# Antibody substitutions against a DUF4160 domain-containing protein

The target is a DUF4160 domain-containing protein: MPTIALFFGMVVQMYWRDHAPPHFHVFYQGYEGSIAIETGELIAGNLPKTAKRLLRDWTATHRTELLENWDRGRLQMPFNSIQGADYDD

The starting antibody Fv, numbered sequentially along each chain, is: VH: QVELVQSGAEVKKPGESLKISCKGSGYNFRRSFTGWVRQAPGKGLEWMGIIDHYLDNTRYSPSFQGQVTISADKSISTAYLQWSSLKASDTAMYYCATFRWKRKGELYWGQGTLVTVSS VL: DIALTQPASVSGSPGQSITISCTGTSSKPGRKNVVSWYQQHPGKAPKLMIYDVSKRPSGVSNRFSGSKSGNTASLTISGLQAEDEADYYCSSLDIILSDWVFGGGTKLTVL

The two are predicted to dock like this:
């Protein structure tokens, strides 16, 4: 499963032909969760509060790129990498 | 330059408490991690655990869960390793380490703190 | 979850090449585990020799090289010198768990 972003110990992945609503998966120190692209909110699993807040902001910033990757995944195309929230480090 | 400076060597008796420190500089400590590694005399390196300074999460390896406390004070860029009651088997060299995610988890090491616990 | 196996010791003569193996570097979903190699002389902190499988940091001799094939990473030291006598550790980062695992270490003796 391809990693589309890695920042602050969070591994962001998307799956080919995943089911609606449009979402991505996040792994962080043994936690795992799914984030809805449209809202930036956790829709499955569990993540620490601070990770959820950062991911909501990151999702809002990159929503267009995430939705493009969602469409690419439905077509089984290679995903684009997305700039992490650590771009200015 | 990434630099980690640890507190000095300690000689303690069993049952005493101890808190050793690791001060980081040359990087954004608040957006970073500090890990701790133990090396008993004549033995290999053992990963103890990590604190994420940014997301305020701590993860211990199973062998060290409940045995030590890892913490940090972001205002002074310092991480800590703490025992409430030392045992002779805690005699070891303790290293702090940090990493940059853009370098894929490679470790930058402090100089080590020798802890000796004996009667 | 990853256990890394290294030989306990290796030896070589000055000028020869030696290779130290590190087995058990399997990946979980996402990025592959990141392998690094550390040199440790007695009484000193480990020194980074190789990161990201095969990359050398500034100041590390090109006599040191790293590679990976399947589940096994390798550190190769060419033109062996007396100063290379040390303990060598591989490490692997599981980026999903943020867990580092060290191999048991390999003592290199230069005869």
């Amino acid at each position: 499963m391809p990693t589309i972003a890695l920042f602050f110990g969070m591994v962001v992945q998307m799956y080919w032909r995943d089911h609606a609503p449009p979402h991505f998966h996040v792994f962080y120190q043994g936690y795992e969760g799914s984030i809805a692209i449209e809202t930036g909110e956790l829709i499955a699993g569990n993540l620490p509060k601070t990770a959820k807040r950062l991911l909501r902001d990151w999702t809002a910033t990159h929503r267009t790129e995430l939705l493009e990757n969602w469409d690419r995944g439905r077509l089984q195309m290679p995903f684009n990498s997305i700039q992490g929230a650590d771009y200015d480090d | 330059q990434v630099e980690l400076v640890q507190s000095g060597a300690e000689v303690k008796k069993p049952g005493e408490s101890l808190k050793i420190s690791c001060k980081g500089s040359g990087y954004n400590f608040r957006r970073s991690f500090t890990g701790w590694v133990r090396q008993a005399p004549g033995k290999g390196l053992e990963w103890m655990g990590i604190i994420d300074h940014y997301l305020d999460n701590t993860r211990y390896s199973p062998s060290f869960q409940g045995q030590v406390t890892i913490s940090a004070d972001k205002s002074i860029s310092t991480a800590y390793l703490q025992w409430s009651s030392l045992k002779a088997s805690d005699t070891a060299m303790y290293y702090c380490a940090t990493f940059r995610w853009k370098r894929k988890g490679e470790l930058y090491w402090g100089q080590g703190t020798l802890v000796t616990v004996s009667s | 979850d990853i256990a890394l196996t290294q030989p306990a010791s290796v030896s070589g003569s000055p000028g020869q090449s030696i290779t130290i193996s590190c087995t058990g570097t399997s990946s979980k979903p996402g990025r592959k585990n990141v392998v690094s190699w550390y040199q440790q002389h007695p009484g000193k902190a480990p020194k980074l020799m190789i990161y990201d499988v095969s990359k050398r940091p500034s100041g590390v001799s090109n006599r040191f090289s790293g590679s990976k094939s399947g589940n096994t990473a390798s550190l190769t030291i060419s033109g062996l010198q007396a100063e290379d006598e040390a303990d060598y550790y591989c490490s692997s980062l599981d980026i999903i768990l943020s867990d580092w695992v060290f191999g048991g270490g390999t003592k290199l003796t230069v005869l």

All structures and effects on binding described here are computational predictions, not laboratory measurements.

## The heavy CDR-H2 loop

Step 1 changes heavy arginine 59 to lysine and greatly underperforms the starting design, the initial reference, in silico. Arg59 lies against target Gln29 and hydrogen-bonds to its backbone, whereas the variant cannot be placed reliably. In these surroundings, the shorter lysine may miss that bond.

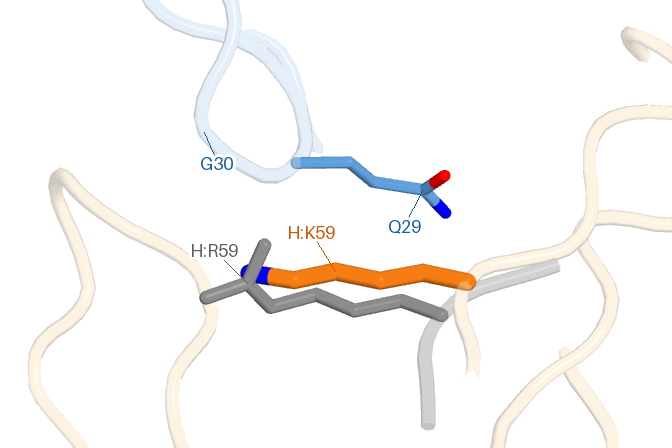
Heavy arginine 59 to lysine, with the old side chain gray, the new one orange, and target Gln29 and Gly30 blue. Only one of the repeated predictions is pictured each time, with dashes for its possible hydrogen bonds; the text follows the consensus of the predictions, so the two can differ.

Step 2 combines heavy isoleucine 50 to asparagine, heavy aspartate 52 to alanine and light arginine 31 to lysine, and underperforms by a wide margin. Heavy Asp52 hydrogen-bonds to target Tyr28, heavy Ile50 grazes target Gln29, and light Arg31 has no stable contact. Alanine cannot keep the hydrogen bond, but the model gives no dependable complex and no single cause is isolated.

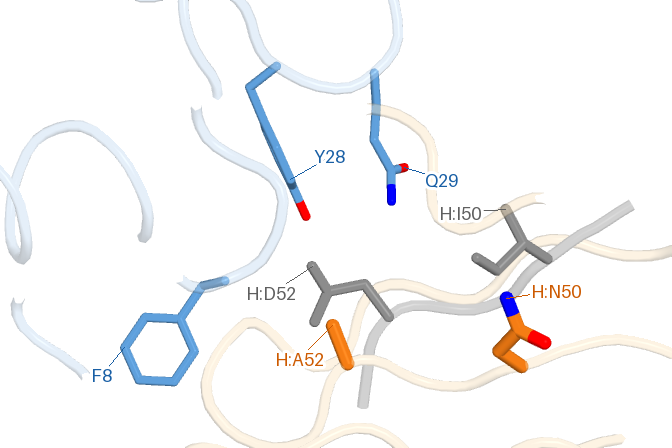
Heavy aspartate 52 to alanine and isoleucine 50 to asparagine, near target Phe8, Tyr28 and Gln29.

In step 3, heavy leucine 55 to aspartate underperforms severely. Leu55 nestles among target Met10, Tyr28, Thr50 and Ala51, with a backbone hydrogen bond to Thr50. The variant's placement is uncertain, but burying a charge in this largely nonpolar patch is probably costly.

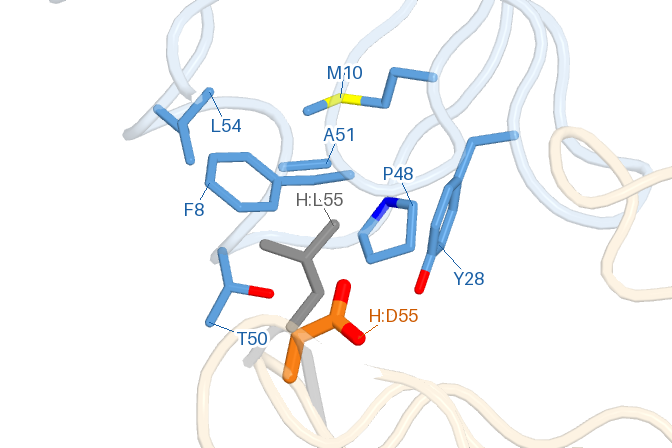
Heavy leucine 55 to aspartate, overlaid on the reference pose by target Met10, Tyr28, Thr50 and Ala51.

Heavy asparagine 57 to aspartate, step 4, also underperforms in silico. Asn57 rests on target Tyr28 and hydrogen-bonds to Gln29. Aspartate has a similar shape but adds a charge and lacks the amide donor, which may explain why no clear pose emerges.

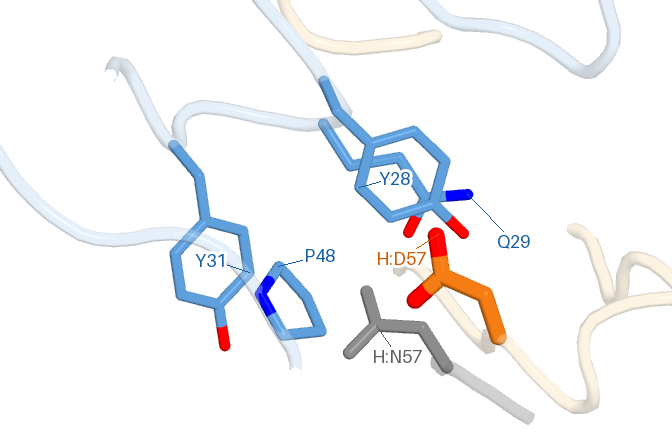
Heavy asparagine 57 to aspartate, overlaid on the reference pose by target Tyr28 and Gln29.

## Heavy and light contacts around target Phe8 and Phe27

Step 5 changes heavy tyrosine 54 to valine, heavy asparagine 57 to threonine and light isoleucine 96 to phenylalanine; it outperforms the reference in silico and replaces it. Heavy Val54 keeps the contact with target Phe8 but gives up Leu54. Heavy Thr57 retains asparagine's contacts, adding a hydrogen bond to target Tyr28 and packing against Pro48. Light Phe96 still covers target Val11 and Phe27 and bonds backbone to backbone with Gln29, while its larger ring reaches Gln13. Heavy Arg31 also gains contacts with target Ala85 and Asp89. The added packing and bonding plausibly help, though the credit cannot be divided.

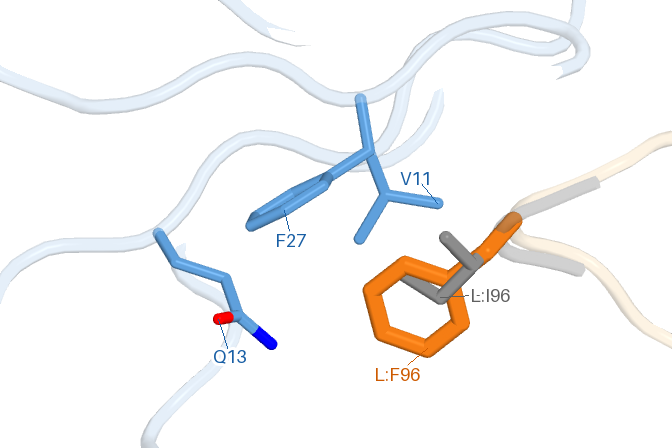
Light isoleucine 96 to phenylalanine, with target Val11, Gln13 and Phe27.

With heavy arginine 31 to glutamate, heavy tryptophan 101 to valine and light leucine 97 to asparagine, step 6 greatly underperforms. Heavy Arg31 forms salt bridges with target Asp88 and Asp89, heavy Trp101 covers target Leu6, Phe8 and Gly9, and light Leu97 only brushes the target. No trustworthy complex results. Charge reversal beside the target's acidic tail and loss of the broad ring are both likely liabilities.

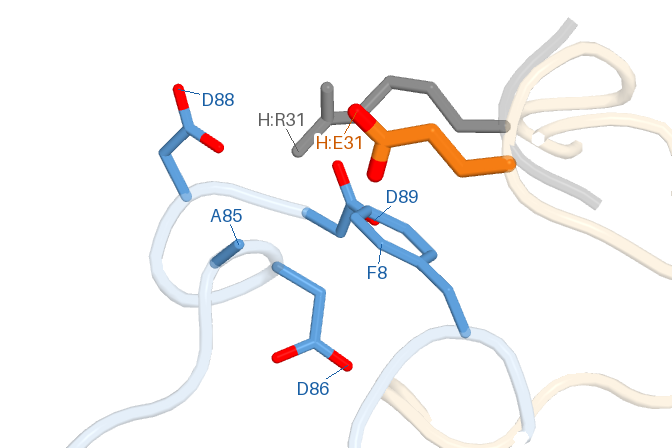
Heavy arginine 31 to glutamate, overlaid on the reference pose by target Phe8, Asp88 and Asp89.

Step 7 introduces heavy aspartate 52 to methionine, heavy arginine 59 to lysine and heavy glutamate 106 to leucine, and outperforms in silico, becoming the reference. Met52 trades a hydrogen bond to target Tyr28 for packing on Phe8, a suitable partner for a flexible nonpolar side chain. Lys59 touches target Gln29 without arginine's hydrogen bond, and position 106 has no persistent contact before or after. Heavy Lys102 gains a salt bridge to target Asp86, while heavy Trp101 loses target Phe8. Lys59 alone is strongly unfavorable in step 1, so its effect apparently depends on the surrounding residues.

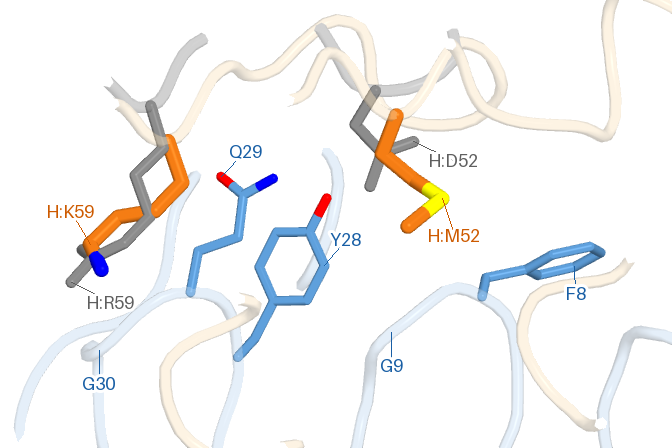
Heavy aspartate 52 to methionine and arginine 59 to lysine, with target Phe8, Tyr28 and Gln29.

## The light CDR-L3 loop

Step 8, light lysine 32 to glutamate, valine 35 to isoleucine and serine 98 to histidine, outperforms in silico, and all three are carried forward. Neither CDR-L1 position, 32 or 35, engages the target steadily in either form. Ser98 only rests against target Gln29, whereas His98 hydrogen-bonds to Gln29 and the Gly9 backbone and contacts Tyr28. This longer polar reach is the likeliest contributor, although it is not tested alone.

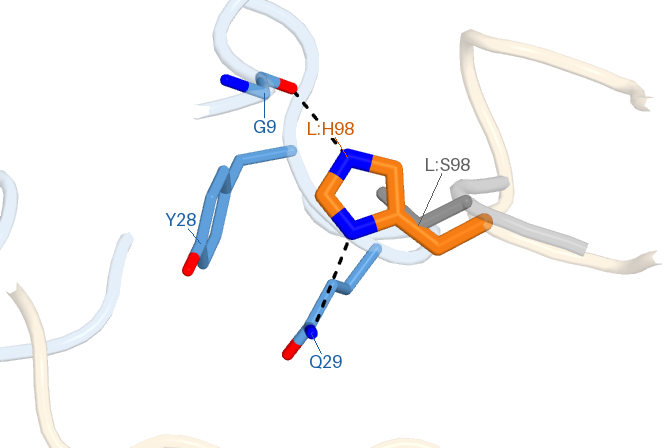
Light serine 98 to histidine, with target Gly9, Tyr28 and Gln29.

In step 9, light histidine 98 to glutamine outperforms in silico and becomes the reference. Gln98 keeps both hydrogen bonds while shedding the ring's packing on target Gly9 and Tyr28. Several heavy-chain contacts return: Arg31 with target Asp88, Leu55 with target Met10, and the Thr57 backbone with target Gln29. A flexible amide may supply the same bonds while letting the heavy chain settle better.

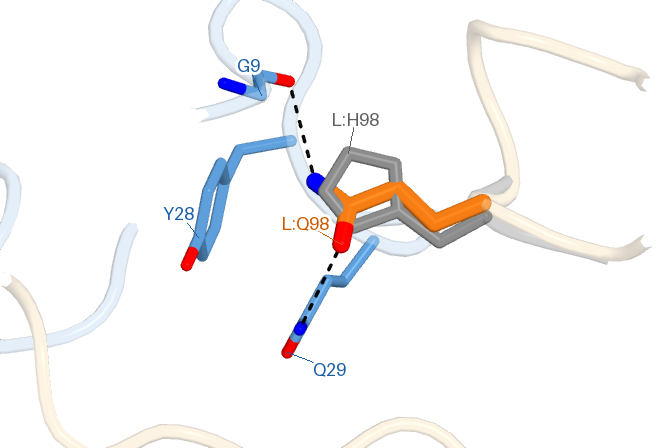
Light histidine 98 to glutamine, with target Gly9, Tyr28 and Gln29.

Step 10 changes heavy valine 54 to tyrosine, light phenylalanine 96 to isoleucine and light glutamine 98 to asparagine, and underperforms sharply. The first two restore starting residues facing target Phe8 and Phe27, respectively. Asparagine, one carbon shorter than glutamine, may fail to span target Gly9 and Gln29, but the predicted complex is too uncertain to confirm this.

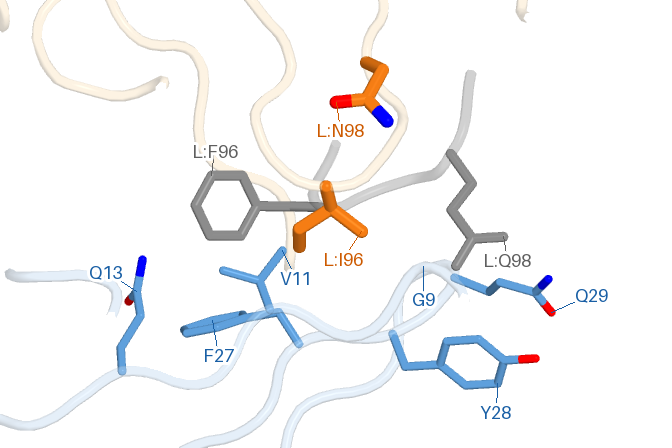
Light phenylalanine 96 to isoleucine and glutamine 98 to asparagine, with target Gly9, Gln13, Phe27 and Gln29.

## The surface around target Tyr28 and Gln29

Heavy threonine 57 to serine, step 11, greatly underperforms in silico. Ser57 keeps the hydrogen bond to target Tyr28 but loses the packing on Tyr28 and Pro48 and both bonds to Gln29. Salt bridges to target Asp86 and Asp89 also disappear, despite new packing on Phe7 and Phe8. Threonine's methyl group probably both fills space and orients the hydroxyl.

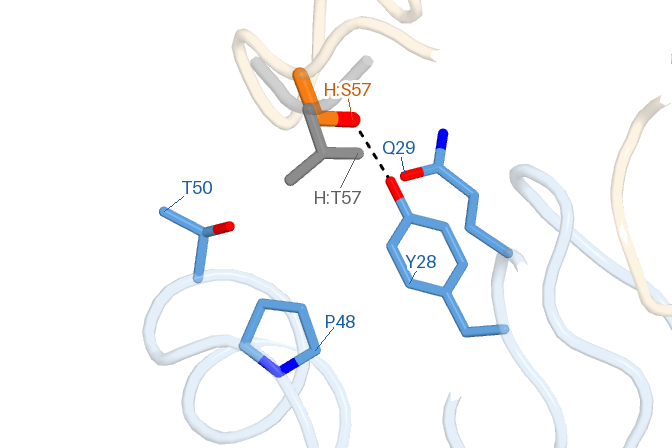
Heavy threonine 57 to serine, with target Tyr28, Gln29 and Pro48.

Step 12 combines heavy methionine 52 to aspartate, heavy threonine 57 to asparagine and light glutamine 98 to asparagine, and underperforms by far. The variant has no reliable pose. It removes the methionine lying on target Phe8 and Tyr28, replaces the threonine touching Pro48 and shortens the amide reaching Gly9; any of these could contribute.

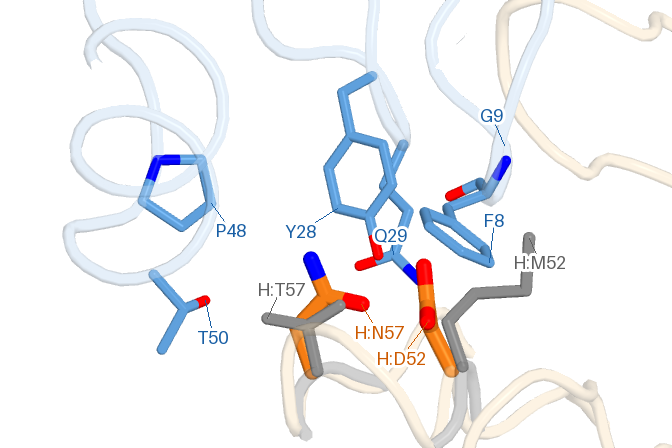
Heavy threonine 57 to asparagine and methionine 52 to aspartate, overlaid on the reference pose by target Phe8, Tyr28 and Pro48.

In step 13, heavy leucine 55 to tyrosine, threonine 57 to glutamine and lysine 59 to tyrosine together underperform severely. The reference residues fit against target Tyr28, Gln29 and the helix bearing Thr50. All three replacements are bulkier, so crowding may explain why the model cannot settle on a complex.

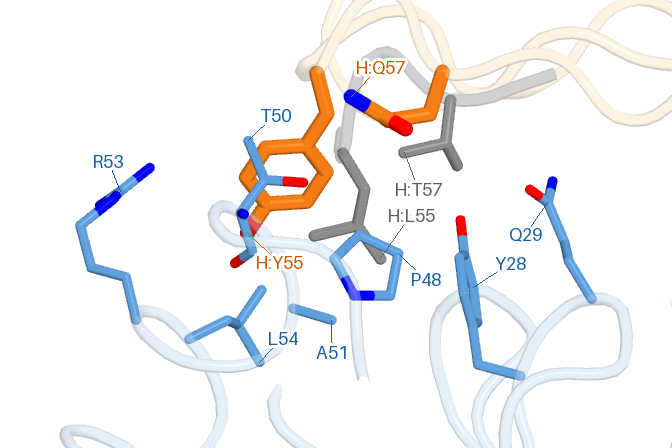
Heavy leucine 55 to tyrosine and threonine 57 to glutamine, overlaid on the reference pose by target Tyr28, Gln29 and Thr50.

Step 14, heavy leucine 55 to isoleucine, underperforms by a wide margin in silico. Ile55 touches the same target residues but loses the backbone hydrogen bond to Thr50. The heavy Thr57 backbone bond and salt bridges to target Asp86 and Asp88 go too. Branching nearer the backbone may shift the loop enough to disturb distant contacts.

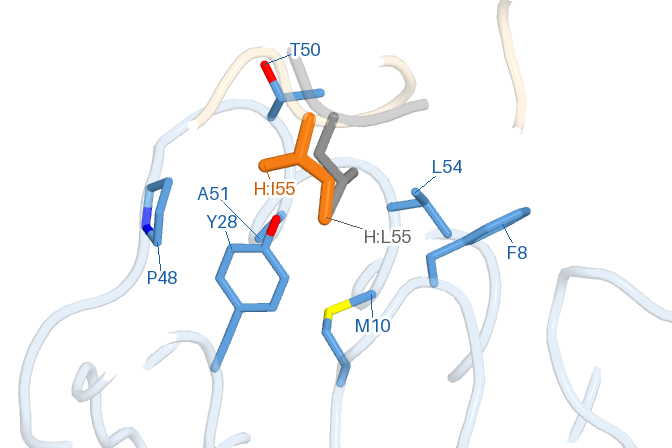
Heavy leucine 55 to isoleucine, with target Met10, Tyr28, Thr50 and Leu54.

Step 15 makes three substitutions, heavy lysine 59 to arginine, heavy lysine 104 to serine and light glutamine 98 to arginine, and greatly underperforms. Heavy Lys59 and light Gln98 both meet target Gln29, while heavy Lys104 only skims target Leu6. Two arginines near that glutamine might crowd or repel each other, though their placement is unresolved.

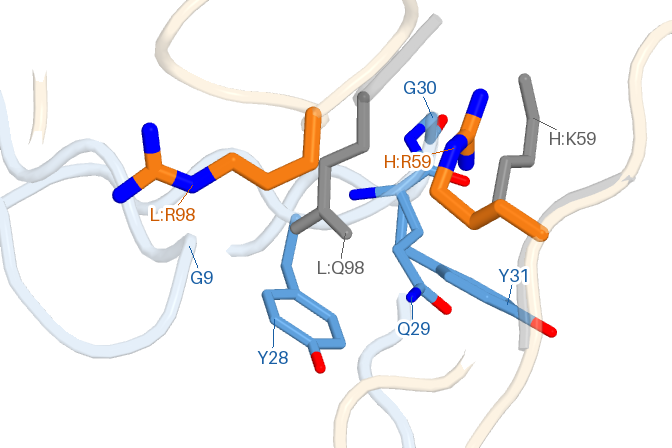
Light glutamine 98 to arginine and heavy lysine 59 to arginine, overlaid on the reference pose by target Gly9 and Gln29.

With heavy methionine 52 to aspartate, heavy valine 54 to leucine and light glutamine 98 to asparagine, step 16 underperforms sharply. The antibody adopts a different pose, with both heavy positions leaving target Phe8. Asp52 forms a salt bridge with target Arg74, Leu54 meets target Trp16 and Arg74, and light Asn98 has no lasting contact. These new contacts apparently do not compensate for the old ones.

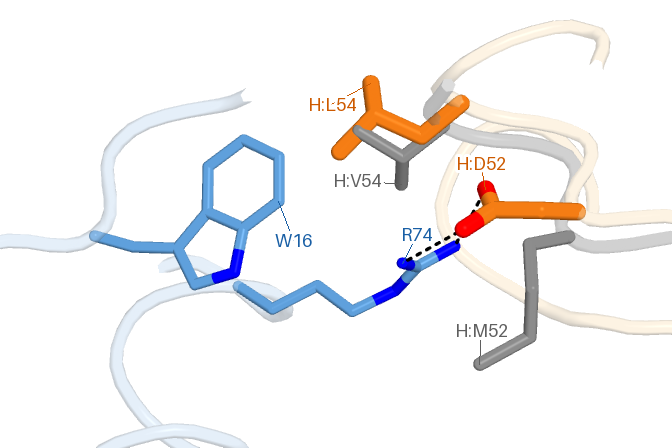
Heavy methionine 52 to aspartate and valine 54 to leucine, with the reference overlaid on the new pose by target Trp16 and Arg74.

## Heavy CDR-H3 and the interface rim

Step 17 changes heavy threonine 58 to histidine, heavy lysine 102 to asparagine and light leucine 97 to serine, and underperforms in silico. Heavy position 58 and light position 97 remain marginal contacts. Heavy Lys102 lies on target Leu6 and pairs with Asp86, whereas the shorter, neutral Asn102 scarcely reaches either. The lost salt bridge is a plausible cause, although the heavy Thr57 backbone also releases target Gln29.

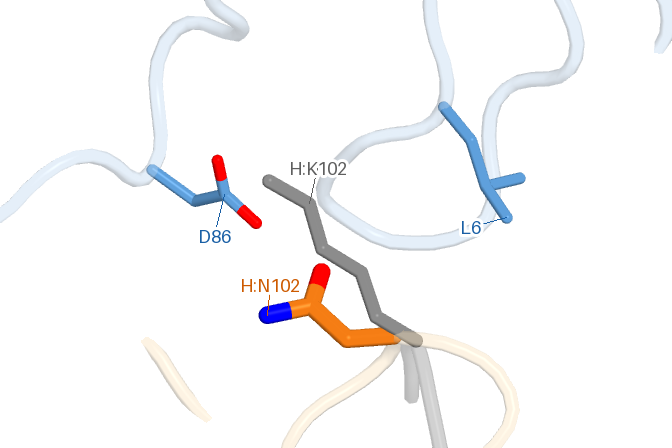
Heavy lysine 102 to asparagine, with target Leu6 and Asp86.

## The whole interface

The best design is the step 9 reference, which accumulates steps 5, 7, 8 and 9. It far outperforms the start in silico, and its interface is predicted with confidence.

Its sequence is: VH: QVELVQSGAEVKKPGESLKISCKGSGYNFRRSFTGWVRQAPGKGLEWMGIIMHVLDTTKYSPSFQGQVTISADKSISTAYLQWSSLKASDTAMYYCATFRWKRKGLLYWGQGTLVTVSS VL: DIALTQPASVSGSPGQSITISCTGTSSKPGRENVISWYQQHPGKAPKLMIYDVSKRPSGVSNRFSGSKSGNTASLTISGLQAEDEADYYCSSLDIFLQDWVFGGGTKLTVL

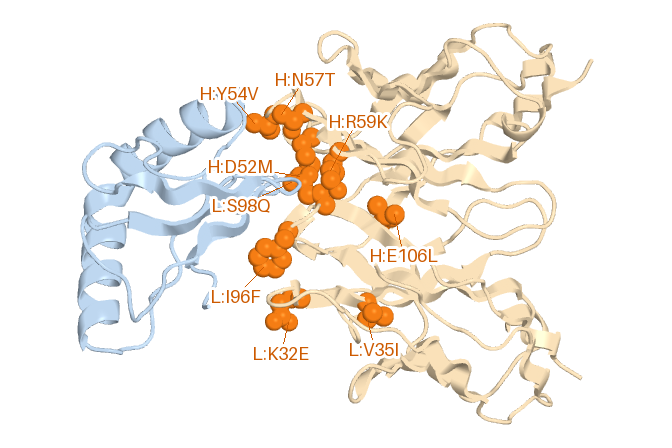
The final complex, with the target pale blue, the antibody pale orange and side chains that differ from the start as orange spheres.

The predictions favor closely fitted side chains around target Tyr28 and Gln29. Single substitutions give the clearest support to leucine at heavy 55 for the nonpolar patch, threonine at heavy 57 for combined packing and hydrogen bonding, and glutamine at light 98 to link target Gly9 and Gln29. Combined substitutions suggest nonpolar heavy Met52 and Val54 against target Phe8, aromatic light Phe96 over target Val11 and Phe27, and heavy Trp101 on target Leu6. They also point to positive heavy Arg31 and Lys102 facing the target's acidic tail.

The predictions disfavor aspartate at heavy 55 or 57, and even the conservative Ile55 and Ser57. Less certainly, they argue against bulkier residues across heavy 55, 57 and 59, asparagine or arginine at light 98, and removing positive charge near target Asp86, Asp88 and Asp89.